Interviewer: The target is a bacterial DUF2200 domain-containing protein. Its site is mostly helical, with a hydrophobic patch, two aspartates and many lysines.

The target sequence is MKPTPEHNEKIAKLTFAGVYPHYVTKVEKKGRTKEELHQVIEWLTGFDENKLNELIEEKATFKTFFEKADLNPNAHLITGVICGYRIEEIDNELTRQARYLDKLVDELAKGRKMEKILRKSEISPSASSGTKIGNQKFTL

The starting design, a two-helix minibinder of 82 residues, is SLKKLKRKILKAIYNVMSKYFDRRIDKLNSRWNELIWELESAKQEGEPVSKIKALIREIDKVNKRKDKVDADFEAFMNALAA

The predicted pose of the binder on its target:
Amino acid sequence: MKPTPEHNEKIAKLTFAGVYPHYVTKVEKKGRTKEELHQVIEWLTGFDENKLNELIEEKATFKTFFEKADLNPNAHLITGVICGYRIEEIDNELTRQARYLDKLVDELAKGRKMEKILRKSEISPSASSGTKIGNQKFTL
Amino acid sequence: SLKKLKRKILKAIYNVMSKYFDRRIDKLNSRWNELIWELESAKQEGEPVSKIKALIREIDKVNKRKDKVDADFEAFMNALAA
Repeated sequence: MKPTPEHNEKIAKLTFAGVYPHYVTKVEKKGRTKEELHQVIEWLTGFDENKLNELIEEKATFKTFFEKADLNPNAHLITGVICGYRIEEIDNELTRQARYLDKLVDELAKGRKMEKILRKSEISPSASSGTKIGNQKFTL
Repeated sequence: SLKKLKRKILKAIYNVMSKYFDRRIDKLNSRWNELIWELESAKQEGEPVSKIKALIREIDKVNKRKDKVDADFEAFMNALAA
């Protein structure tokens, strides 16, 4: 989809409930779970499980969905290409927020670790205090 | 040593090919997302069943291409392990 004014209006009117089953199918095909999908959505939006289910049941538009969200302050750390555009270059706020969601779901389906998907504040105290409990483990 | 050099070469091959497969799957995932949003728009606007079926067929084609990329990557990984 191209970021035109008409495209932005179309996204605003689409329902989260319409897209949600496709997200579930996408992540489950890759061995991830619906619960992990909800973790990602809840991190981005600040919703709890009950609120998310309410918005699905009432067929909330993406406009209403993101208006009711308390968007994670680290959402701006979500960058890169999705749907043919760089997320950080999208000017329309609602369209950018929808692409944040698409990007996070894509990362989940690609098998990215949850701790890397859920962007952490760079201001948090550093874990570099040298606690090296875990041994290095790698798979080739 | 020859063992250390071999391991370094295999890691380099893995990194190059892994990036190649990532780029291929990323392009297909972007097309998939475009088609999903277009499909849901067509349903919500009450567009003809023939258009909805065409979009579903396109999504199916993209999914099959994604499966092929996954299979090719698995074959590469198996070859690298041998």

Designer: All structures and outcomes here are computed rather than measured, and real binding may differ.

Interviewer: The first mutant is S18A+S41F, both in binder helix 1. S18 has no steady target contact, and S41 grazes target K10 and L14. How should it rank against the start?

Designer: Above it in predicted binding, so it becomes the working design. F41 rests against target K10 and K13, while A18 touches nothing. The ring probably helps by covering the lysines' hydrocarbon stems. Binder W37 also gains target R99 but loses F62 and its hydrogen bond to D102.

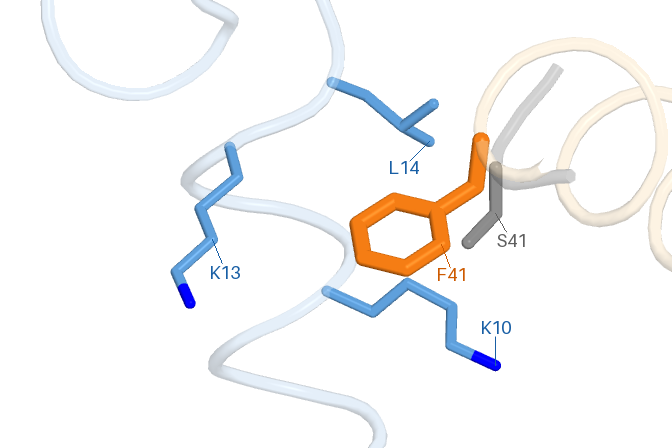
S41F is shown with target K10, K13 and L14, with the old side chain gray, the new one orange and target residues blue. Here and below, any dashes link polar atoms that lie close in one sampled model; only those that persist from model to model count as bonds in the text.

Interviewer: In D26Y+S30Y+W37Q, the old D26 forms a salt bridge with target K110, S30 hydrogen-bonds to the backbone of target C83, and W37 lies against target H7, I11, L14, V19, A98 and R99. Is this a weaker binder?

Designer: Yes, it is predicted to be far weaker and is dropped. The model cannot place it reliably, so its contacts are unknown. Disturbing three anchors together is the likely cause, but none can be singled out.

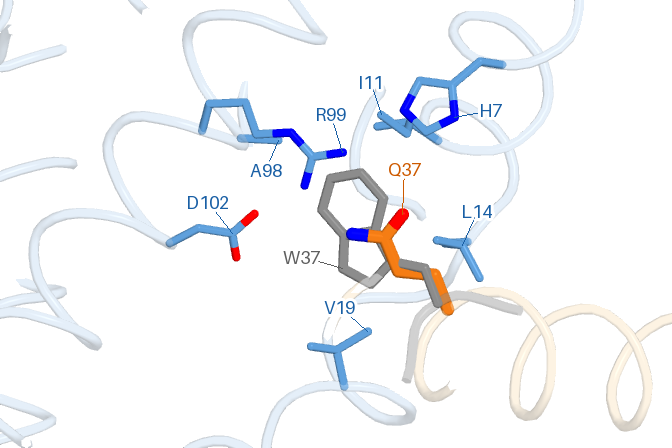
W37Q is shown with target I11, L14, V19, A98, R99 and D102.

Interviewer: In N33D+E38D, N33 lightly touches target K26, I82, C83, R99, D102 and D106, and E38 pairs with target K10. Is this a poorer binder?

Designer: Yes, poorer as modelled, and it is not kept. D38 retains the salt bridge, and D33 pairs with target K26 and touches C83. However, binder N29 loses target D106, and binder W37 loses target A98 and R99. An acid at 33 may sit badly near the target's aspartates.

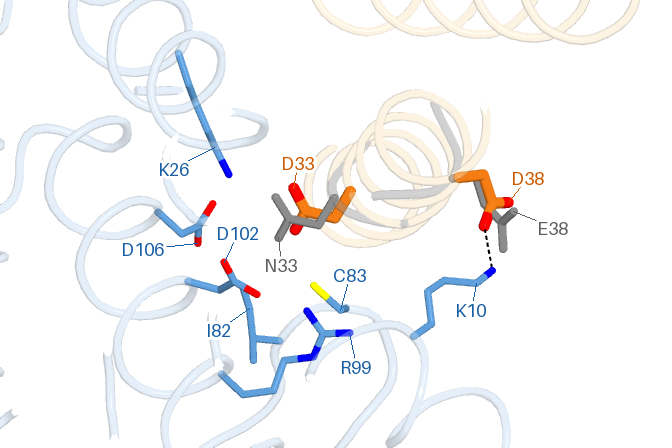
N33D+E38D is shown with target K10, K26, C83, D102 and D106.

Interviewer: N63W+D67E changes helix 2, where N63 brushes target K29 and D67 forms a salt bridge with it. What happens to binding?

Designer: It is expected to fall sharply, so the working design stays. W63 lies across target K26, K29 and K30, E67 has no steady partner, and the binder shifts, losing the hydrogen bond from its Q44 to the target's K13 backbone. The bulky ring may push it out of position.

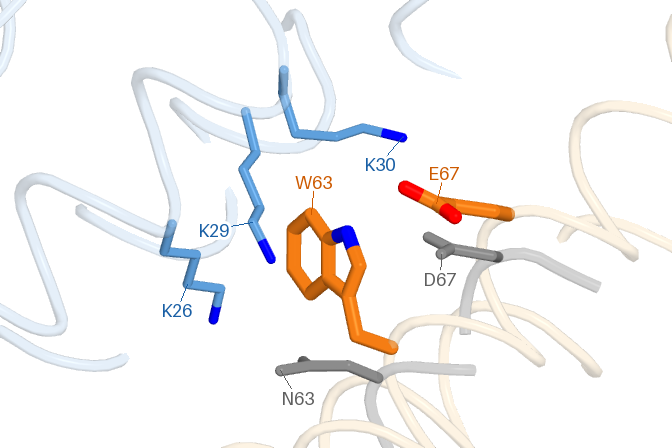
N63W+D67E is shown with target K26, K29 and K30.

Interviewer: In K11Q+W37Y, binder K11 is off the interface, while W37 occupies the patch around target I11, L14 and V19. What's the verdict?

Designer: Favorable: stronger predicted binding, and both replacements carry forward. Y37 touches those three residues and target R99, and hydrogen-bonds to target D102. Q11 makes no contact, so the likelier contributor is tyrosine, which suits a greasy patch bordered by an acid.

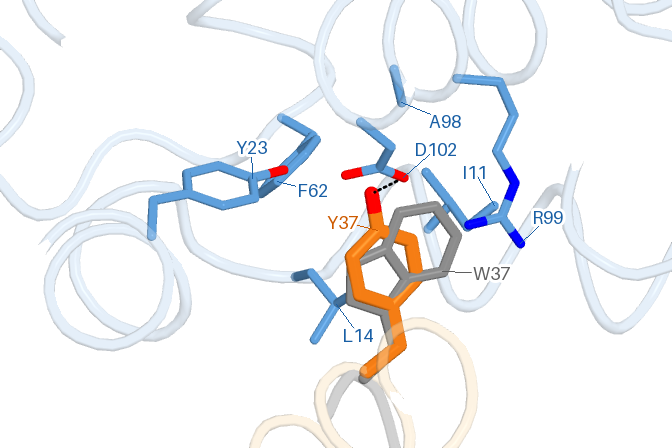
W37Y is shown with target I11, L14, R99 and D102.

Interviewer: R7Q+I56E replaces one residue in each helix, neither in steady contact with the target. Where does it rank?

Designer: Level with the working design in the prediction, and it is not adopted. The new side chains also miss the target, which probably explains the tie.

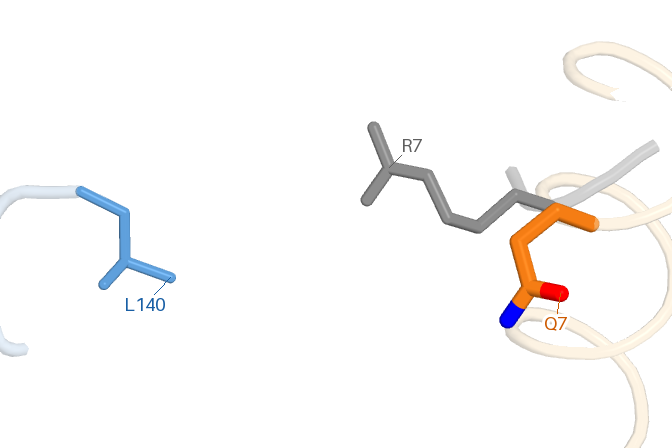
R7Q is shown with target L140.

Interviewer: In Y20Q+Y37L, Y20 has no target partner, while Y37 spans the hydrophobic patch and reaches target D102. Does this weaken binding?

Designer: Yes, predicted binding is weaker, so both tyrosines stay. Q20 touches nothing, and L37 keeps only target I11 and L14. Losing target V19, R99 and the D102 hydrogen bond with nothing gained elsewhere is the probable cost.

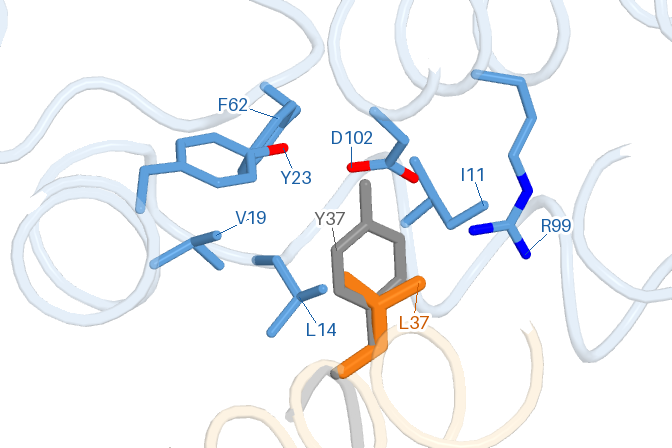
Y37L is shown with target I11, L14, V19, R99 and D102.

Interviewer: In A18S+E38D, A18 is clear of the target and E38 pairs with target K10. Is this mutant poorer?

Designer: No, it is computed to be equivalent and is left aside. S18 makes no contact, and the shorter acid still reaches K10. This suggests that F41 drove the earlier gain and D33 the earlier loss.

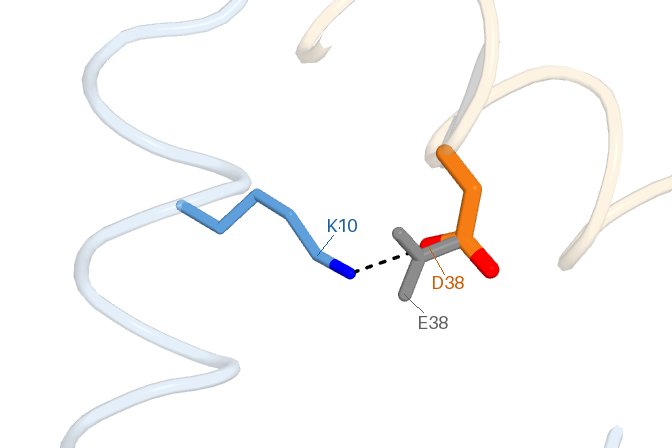
E38D is shown with target K10.

Interviewer: Y20N+A81I changes two residues without steady target contacts. What happens to binding?

Designer: It is expected to stay put, as does the working design. N20 has no partner. I81 meets target F138, whose backbone gains a hydrogen bond from binder Y14, but these loop contacts apparently add little.

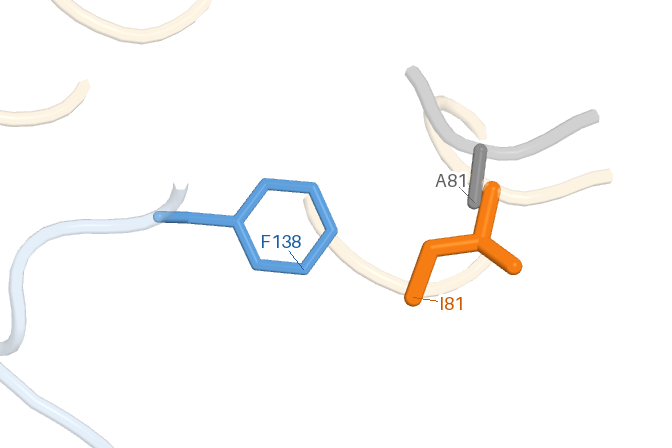
A81I is shown with target F138.

Interviewer: In N29K+F73L, N29 rests against target D106 and F73 is off the interface. What's the verdict?

Designer: Unfavorable: much weaker predicted binding, so it is discarded. Binder K29 gains a salt bridge to D106 but sits near target K110, which loses its bridges to binder D22 and D26. L73 makes no contact. Repulsion between the lysines may be what disrupts those pairs.

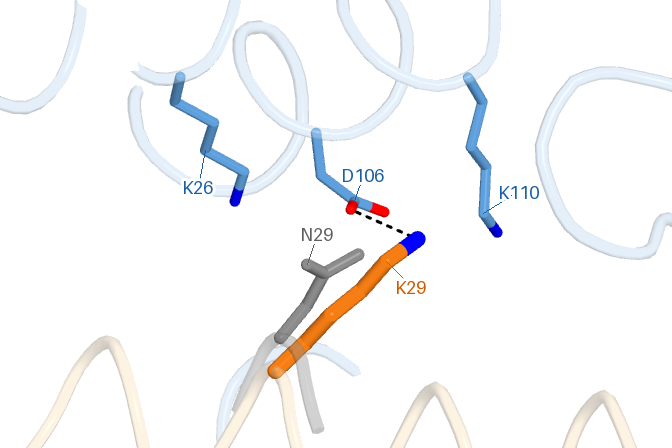
N29K is shown with target K26, D106 and K110.

Interviewer: L10V+L80R+A81I replaces three residues near the binder's ends, none holding the target. How does it rank?

Designer: Level, as modelled, and it is not retained. No new side chain makes a steady contact, even I81, so its contact with target F138 seems unreliable.

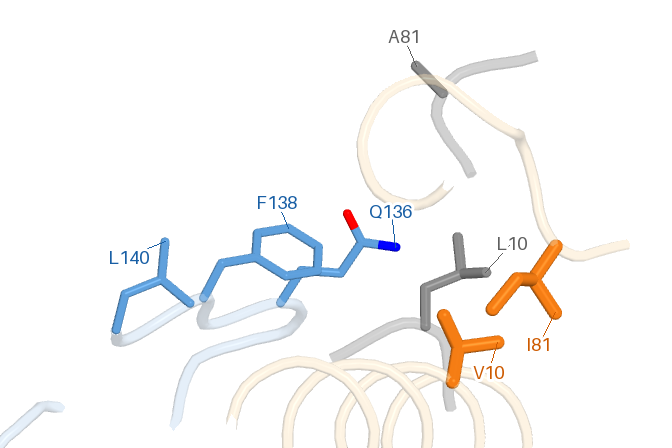
L10V and A81I are shown with target Q136, F138 and L140.

Interviewer: In E38D+M77E, E38 pairs with target K10 and M77 has no target partner. Is this one weaker?

Designer: Not weaker, just equivalent in the prediction, so nothing carries forward. D38 keeps the salt bridge and E77 stays clear. Either acid appears to serve at 38.

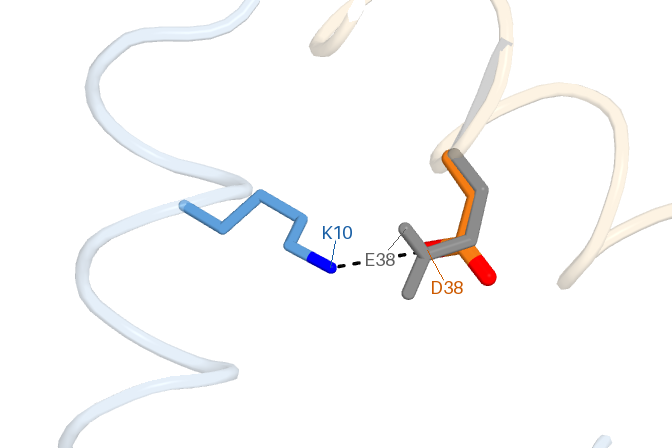
E38D is shown with target K10.

Interviewer: In W32D+Y37V, W32 lies against target H22 and K26, while Y37 covers the hydrophobic patch and bonds to target D102. Is this a poorer binder?

Designer: No, it is predicted to be equivalent, and the working design stands. V37 touches only target L14, which binder F41 loses. But D32 forms a salt bridge with target K26, binder N33 hydrogen-bonds to target K26 and D106, and binder I25 meets target K110. These gains may offset the lost rings.

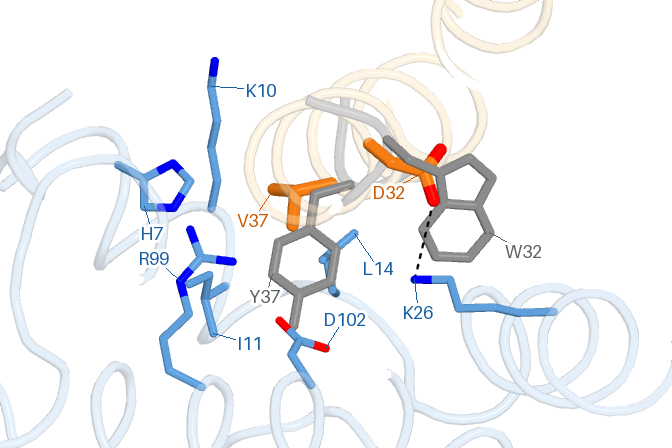
W32D+Y37V is shown with target I11, L14, K26, R99 and D102.

Interviewer: L80V+A81G trims two residues at the end of helix 2, both without steady target contacts. What does binding do?

Designer: It likely stays put, by the prediction, and the mutant is passed over. Neither new residue engages the target, so this tip seems to matter little.

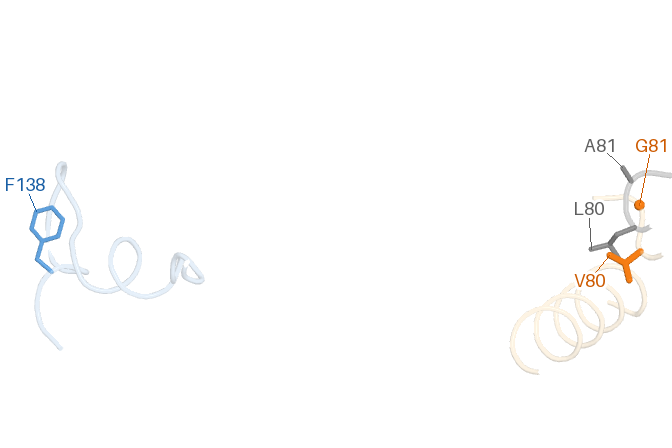
L80V+A81G is shown with target F138.

Interviewer: In K19A+I36V+K66I, binder K19 has no partner, I36 touches target H22, and K66 sits near the like charge of target K26. What's the verdict?

Designer: Favorable: stronger computed binding, and all three join the working design. A19 makes no contact, V36 keeps H22, and I66 grazes target K30. Binder N29 gains a hydrogen bond to target K26, while binder I25 and Y37 settle against target K110 and D102, respectively. Relief of charge repulsion is plausible, though no replacement is isolated.

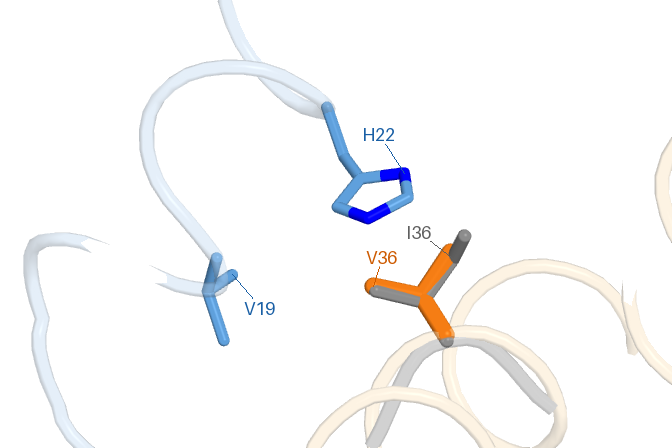
I36V is shown with target V19 and H22.

Interviewer: In Y37W+D70L, Y37 holds the hydrophobic patch and target D102, and D70 forms a salt bridge with target K30. Where does it rank?

Designer: Far below the working design in predicted binding, so it is dropped. W37 still bonds to D102 but trades target V19 and R99 for F62 and A98. L70 touches K30 without pairing with its charge, and binder S30, E40 and Q44 each lose a contact. The missing salt bridge, the larger ring or both could be responsible.

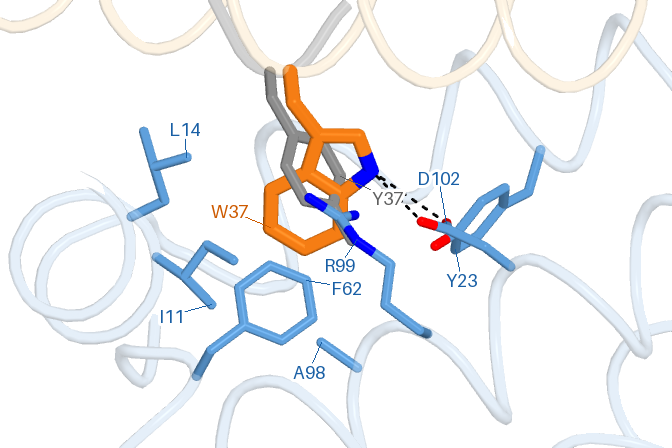
Y37W is shown with target I11, L14, F62, A98, R99 and D102.

Interviewer: A18F+F73L changes two residues with no steady hold on the target. Is it weaker?

Designer: Not weaker, just equivalent as modelled, and it is not kept. F18 only brushes target Q136, and L73 touches nothing. Since F73L is tolerated here, N29K probably caused the earlier large drop.

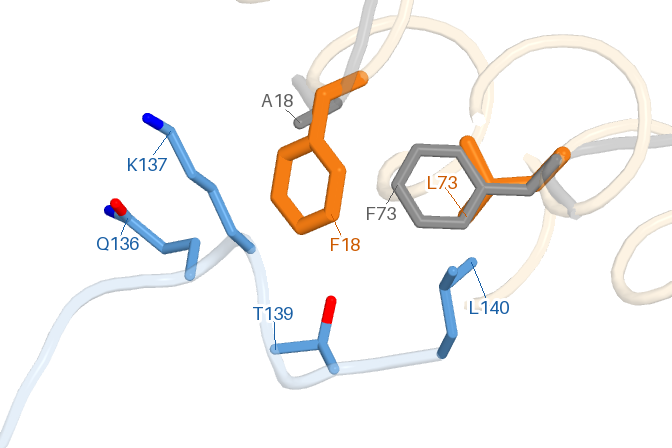
A18F+F73L is shown with target Q136, K137, T139 and L140.

Interviewer: Which design is best overall?

Designer: The one carrying K11Q+S18A+K19A+I36V+W37Y+S41F+K66I. It is predicted to bind far better than the start, with a confidently modelled interface.

Its sequence is SLKKLKRKILQAIYNVMAAYFDRRIDKLNSRWNELVYELEFAKQEGEPVSKIKALIREIDKVNKRIDKVDADFEAFMNALAA

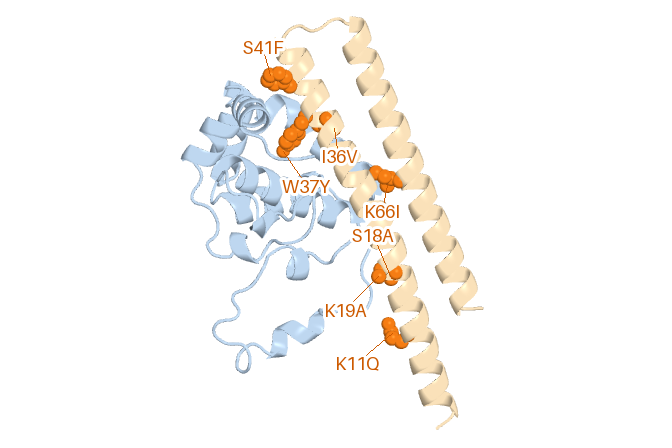
The final complex is shown with the target pale blue, the binder pale orange and side chains that differ from the start as orange spheres.

Interviewer: What does this target want from a binder?

Designer: The predictions favor an interface carried by helix 1, with tyrosine at 37 joining the hydrophobic patch to target D102, and phenylalanine at 41 over target K10, K13 and L14. Binder W32, V36 and E40 surround target H22, although aspartate at 32 with valine at 37 does about as well. Neutral polar side chains at binder 29, 30 and 44 supply hydrogen bonds. Acids suit the target's lysines: binder 22 and 26 for K110, 38 for K10, and 67 and 70 for K30.

The predictions argue against lysine at binder 29 or 66, an acid at 33, bulk at 63, shrinking 37 without compensating contacts, and removing the acids at 26 or 70. Each warning is an inference from mutants with several replacements.